User: A tyrosine on one of the target's helices offers a binder both a ring to lean on and a hydroxyl for hydrogen bonding. The target is an archaeal polymerase beta nucleotidyltransferase domain-containing protein.

Target sequence: MDIVKYYRATSREKENILNKIKAYVSCKEEILIAIVYGSFIRRDFFRDIDLAVYTGGLILDPLRFESMLCLDLSKIAKVPVDAKVIDDAPVRFKLKILSEGIVIYEKKAGIYALYLKEVIGDHQDIEIKYKSYCKENDQN

Starting minibinder: SKKEKKEIFEEKIKEHVELQKELYKAFLEWLKGPDDEEKNKKFEEAAKKVLNKLFEILKEYLELQ

Computed backbone of the complex, before any changes:
Amino acid sequence: MDIVKYYRATSREKENILNKIKAYVSCKEEILIAIVYGSFIRRDFFRDIDLAVYTGGLILDPLRFESMLCLDLSKIAKVPVDAKVIDDAPVRFKLKILSEGIVIYEKKAGIYALYLKEVIGDHQDIEIKYKSYCKENDQN
Amino acid sequence: SKKEKKEIFEEKIKEHVELQKELYKAFLEWLKGPDDEEKNKKFEEAAKKVLNKLFEILKEYLELQ
Repeated sequence: MDIVKYYRATSREKENILNKIKAYVSCKEEILIAIVYGSFIRRDFFRDIDLAVYTGGLILDPLRFESMLCLDLSKIAKVPVDAKVIDDAPVRFKLKILSEGIVIYEKKAGIYALYLKEVIGDHQDIEIKYKSYCKENDQN
Repeated sequence: SKKEKKEIFEEKIKEHVELQKELYKAFLEWLKGPDDEEKNKKFEEAAKKVLNKLFEILKEYLELQ
């Protein structure tokens, strides 16, 4: 019978889990950036490990890729890993990850900076369209 | 000018990237001794710097039009 399970990890256990996750993601050619967030980085106890990965739009089936990551990493970490491909995630979620997460892997120097600029640009595009819409509605 | 504002934007992007690297280093140190108050403080301060820098960039970038 499965119930909601919380994991408590010592510093050594968390470091070991982190090393295993980093080793796995570094071997995946598709992964350009990996970011951990959520309770794993904030507390001694947690339900799972939240992992965001950026693949540069190169994955044809993001849901299948996510499922593979979740299964493989959970076996490796012996703790549930909730992996998400953030390539097409809502901009607000991307900003949350960039502001509150910890970048643990970057395939090549400069990729994170380019991604950050892309997300900020997408945010601005949404804000500009909203302002234009509001101006049109105010003129009547 | 637009060129000056773009140069400031690029500099702030670089600053955020460096703050993320410092956060990762502080996180690794925190993992080694989570009961160490000095390491806890450094980790918390690094996280605040990343968050605050991103808000700063978002605010200024919207003002560029």

How do they meet?

Expert: That tyrosine, Y112, meets H16, V17 and Q20 on the binder's first helix, while the second helix lies against target L98, S99 and I120. Every structure and binding verdict here comes from computation rather than experiment. Each mutant is compared with the reference, the best design so far.

User: Is the Q20F mutant predicted to be the better binder?

Expert: No, predicted far worse. Binder Q20 hydrogen-bonds to the target backbone at L98, G101 and V103. Phenylalanine cannot, which may explain why no reliable complex emerges.

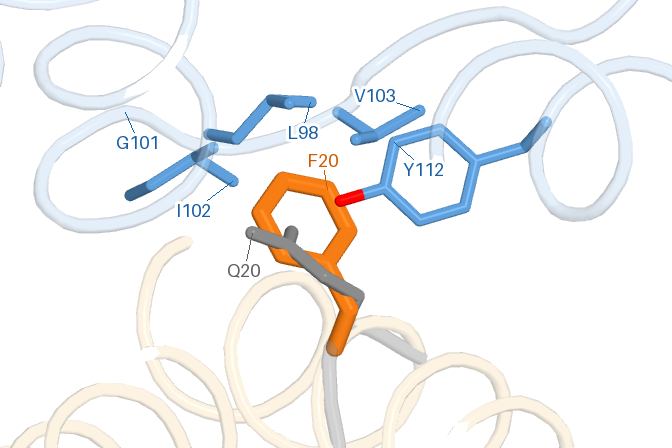
Q20F overlaid on the reference pose near target L98, G101 and V103, with the old side chain gray, the new orange and target residues blue. Only one of the repeated predictions is pictured each time, with dashes for its possible hydrogen bonds; the text goes by what most predictions agree on, which may be fewer bonds.

User: Is L31Q with V50Y likely to strengthen binding?

Expert: No, it probably weakens it greatly. Binder L31 touches target S11 and K14, and V50, on the second helix, touches target S99. The mutant's placement is uncertain, and neither mutation can be singled out.

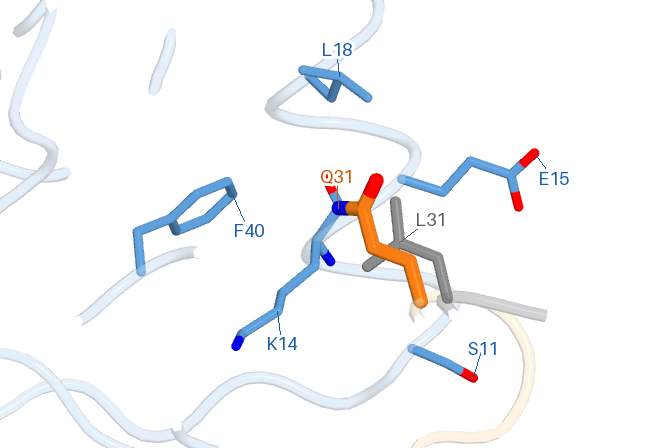
L31Q overlaid on the reference pose near target S11 and K14.

User: How does V17F look for binding?

Expert: Poor; predicted binding deteriorates sharply. Binder V17 nestles against target Y112 and A113. The mutant has no convincing fit, perhaps because a ring needs too much room.

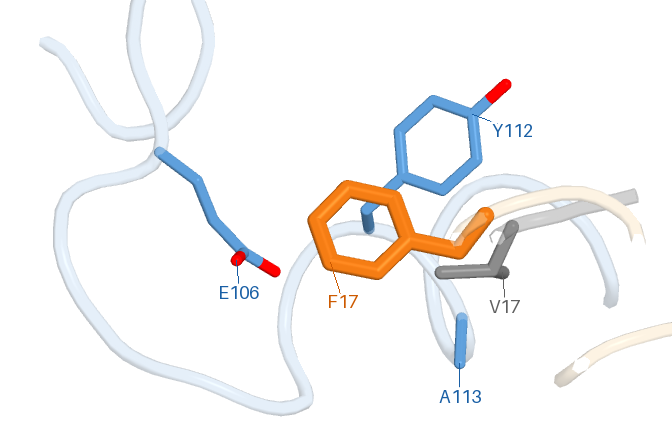
V17F beside target Y112 and A113.

User: Is L28N with K32R predicted to bind better?

Expert: No, predicted much worse. Late in the first helix, L28 grazes target L18, and K32 grazes target S11 and E15. Such faint contacts don't explain why the mutant lacks a dependable pose.

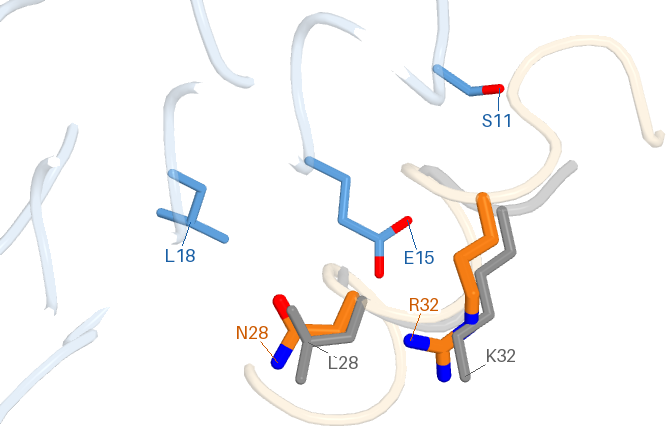
L28N and K32R overlaid on the reference pose near target S11, E15 and L18.

User: Is K32R alone likely to strengthen binding?

Expert: Yes, likely, and it becomes the reference. Where lysine hardly reaches, arginine lies against target E15 and forms a salt bridge, although binder Q20 loses its bond to target G101. This implicates L28N in the previous setback.

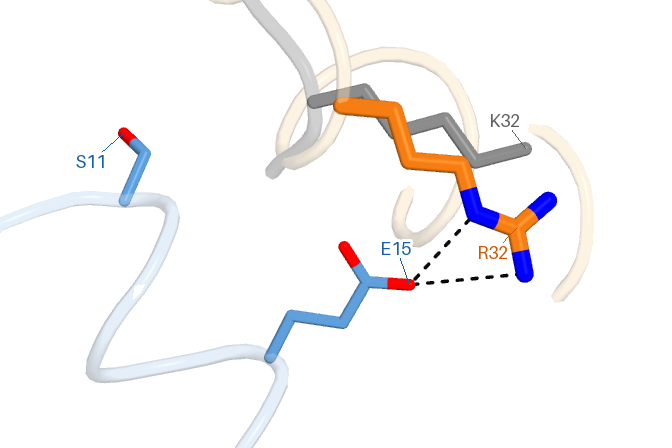
K32R beside target S11 and E15.

User: How does I57Y look?

Expert: Poor; modelled binding falls steeply. I57, on the binder's second helix, rests on target I120. Tyrosine may be too bulky there, as no trustworthy arrangement appears.

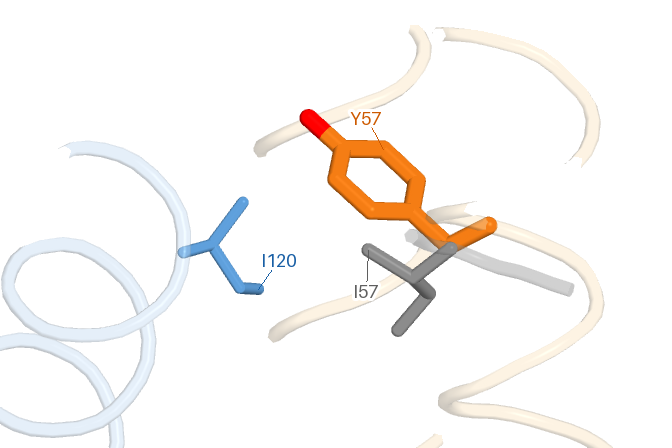
I57Y overlaid on the reference pose near target I120.

User: Is the R32H mutant predicted to be the better binder?

Expert: No, predicted worse. Histidine still touches target E15, but a hydrogen bond replaces the salt bridge. Since lysine also trails arginine, both charge and reach seem to matter.

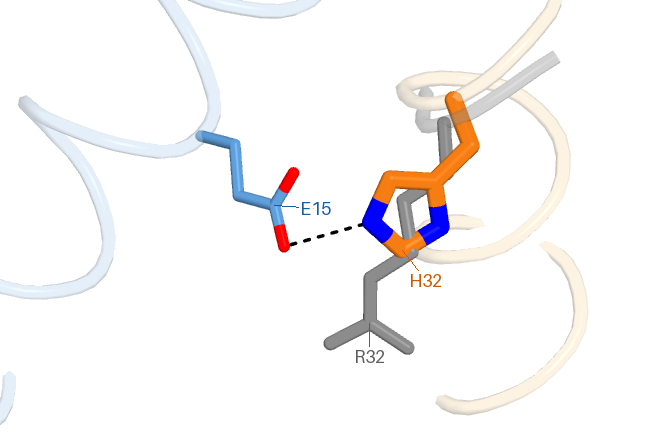
R32H beside target E15.

User: Is I13V likely to strengthen binding?

Expert: No, probably neutral, so I13 stays. On the first helix, the shorter valine keeps target A113 and K117 but loses L116, a contact that appears dispensable.

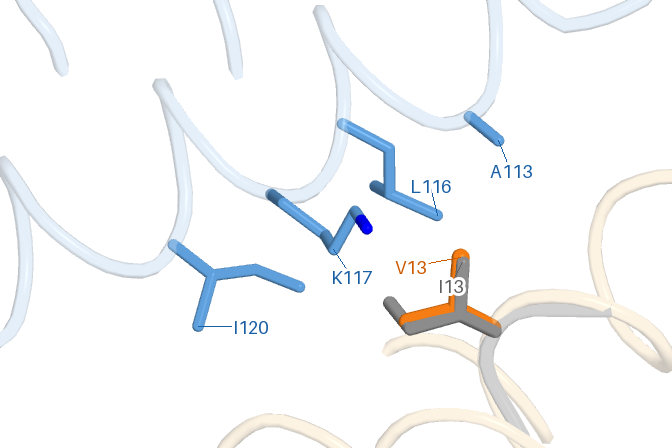
I13V beside target A113, L116 and K117.

User: How does F27Y look for binding?

Expert: Promising: predicted binding improves, and Y27 joins R32 in the reference. This first-helix ring keeps its contacts with target L18, I41 and I102 and adds a hydrogen bond to the I41 backbone, plausibly the source of the gain. Binder Q20 also gains a bond to target Y112, and binder W30 meets target R42.

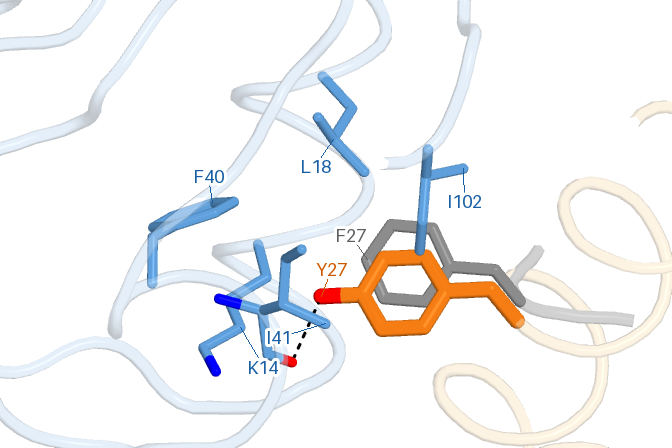
F27Y among target L18, I41 and I102.

User: Is Q20H with K48Q predicted to bind better?

Expert: No, predicted far worse. Histidine keeps glutamine's contacts with target V103 and Y112 and bonds to the L98 backbone. Position 48, on the second helix, has no lasting target contact either way. Binder L51 loses target S99, but the contacts hardly explain so large a drop.

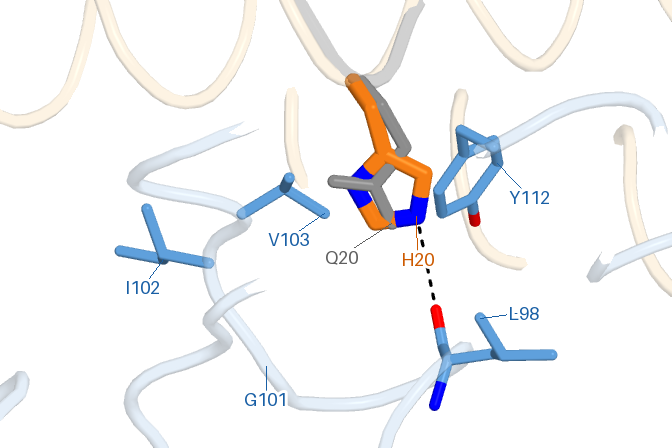
Q20H beside target L98, V103 and Y112.

User: Is E10F with F43Y likely to strengthen binding?

Expert: No, it probably weakens it severely. On the first helix, F10 touches target K117 without glutamate's salt bridge. On the second, F43 sits against target R42 and I102, whereas Y43 only skims I41 and I102. Binder E44 also loses its salt bridge to target R42. Either mutation could be responsible.

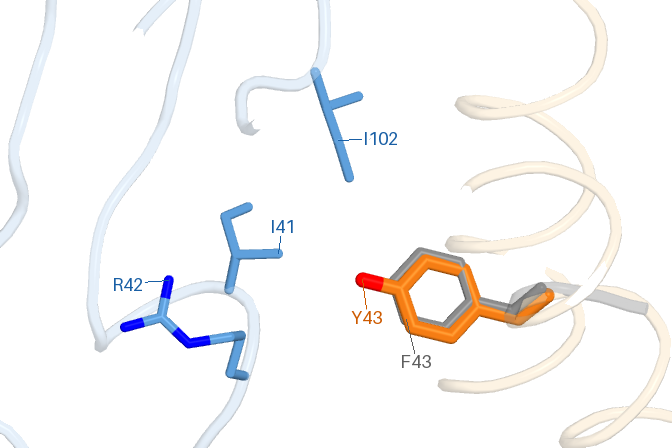
F43Y beside target I41, R42 and I102.

User: How does Q20D look?

Expert: Poor; computed binding deteriorates badly, with no settled pose. Glutamine reaches target V103 and Y112. Aspartate is shorter, charged and unable to donate hydrogen bonds, presumably a bad match for the nearby backbone carbonyls.

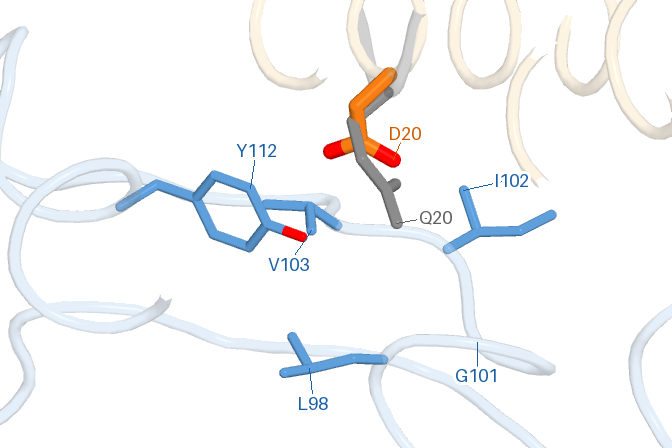
Q20D overlaid on the reference pose near target L98, V103 and Y112.

User: Is the L31F mutant predicted to be the better binder?

Expert: No, predicted much worse. Phenylalanine keeps leucine's contacts with target S11, K14 and E15, adding L18 and a backbone hydrogen bond to S11. However, binder Q20 loses its bond to target Y112, and binder W30 and R32 lose packing against target R42 and E15. The ring may nudge the helix out of place.

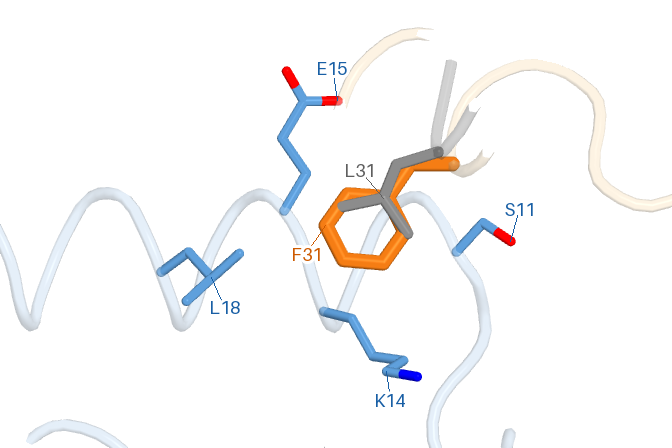
L31F among target S11, K14, E15 and L18.

User: Is E10H likely to strengthen binding?

Expert: No, probably neutral, so E10 stays. The salt bridge to target K117 becomes a hydrogen bond, binder F9 loses that lysine, and binder L62 gains target Q124. A polar partner for the lysine may be enough.

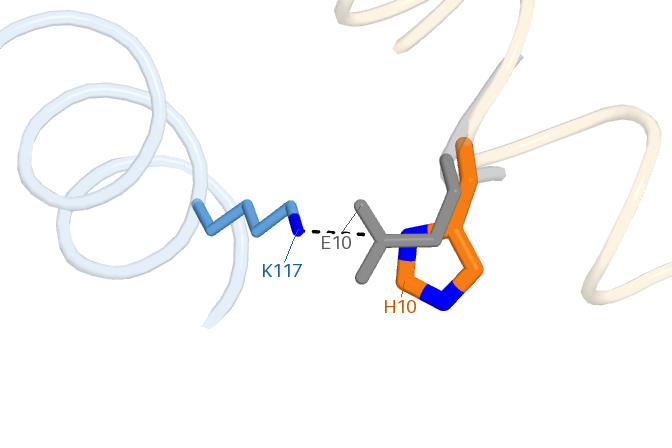
E10H beside target K117.

User: How does Y27H with F43Y look?

Expert: Poor; expected binding drops a long way. Binder H27 loses target L18 and the bond to the I41 backbone, which binder Y43 takes over. Binder W30 and E44 lose target R42, as in the other F43Y mutant. That casts suspicion on F43Y without isolating it.

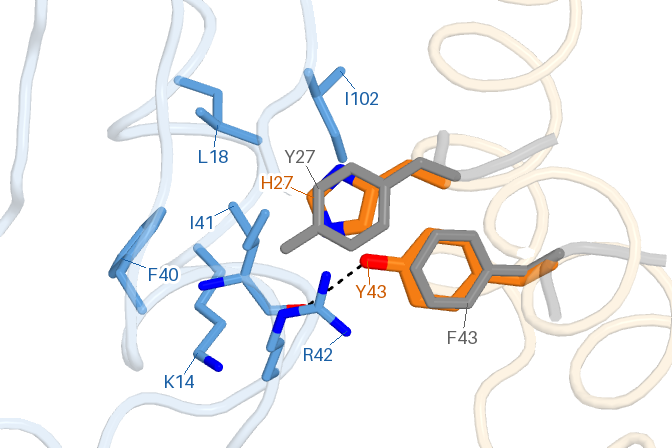
Y27H and F43Y near target L18, I41, R42 and I102.

User: Is L23N with I57V predicted to bind better?

Expert: Yes, predicted better, and both enter the reference. L23, on the first helix, rests on target I102, and binder I57 on target I120; their replacements only brush those residues and their neighbors. Lighter contact doesn't explain the gain, and neither mutation can take sole credit.

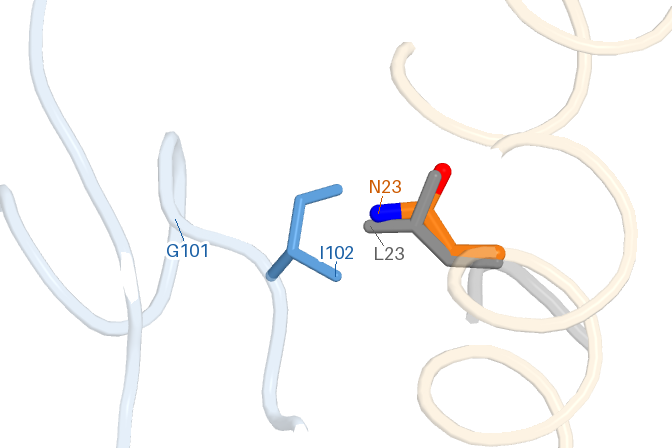
L23N beside target G101 and I102.

User: Which design comes out best overall?

Expert: The one carrying L23N, F27Y, K32R and I57V, predicted to bind far better than the start.

Final sequence: SKKEKKEIFEEKIKEHVELQKENYKAYLEWLRGPDDEEKNKKFEEAAKKVLNKLFEVLKEYLELQ

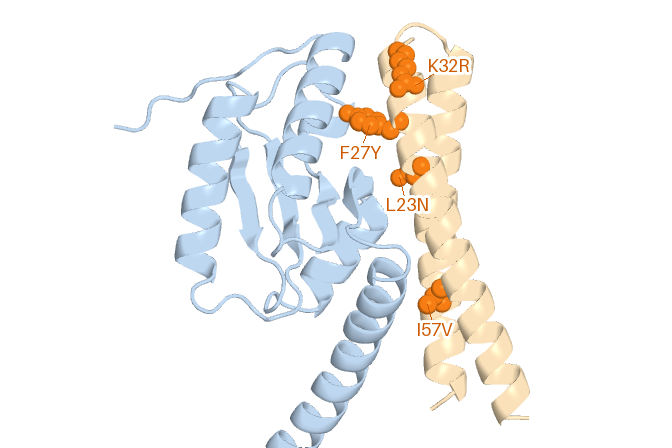
The final complex, with the target pale blue, the binder pale orange and the mutated side chains as orange spheres.

User: What does this target want from a binder?

Expert: The predictions favor glutamine at binder position 20, bonding to target Y112 and nearby backbone; tyrosine at 27, covering a hydrophobic patch while bonding to the backbone of target I41; and arginine at 32, pairing with target E15. Around these, they favor modest aliphatic side chains at binder positions 17, 31 and 57 and, less certainly, keeping L28 and F43. Position 13 accepts isoleucine or valine, 10 accepts glutamate or histidine, and asparagine suits 23, at least alongside V57. Binder H16, Y24, L54, L58 and Y61 supply further packing, though no mutant tests them.

The predictions argue against aromatic rings at 17, 31 or 57 and against replacing Q20 with phenylalanine or aspartate. A larger side chain can add contacts locally while costing others across the interface.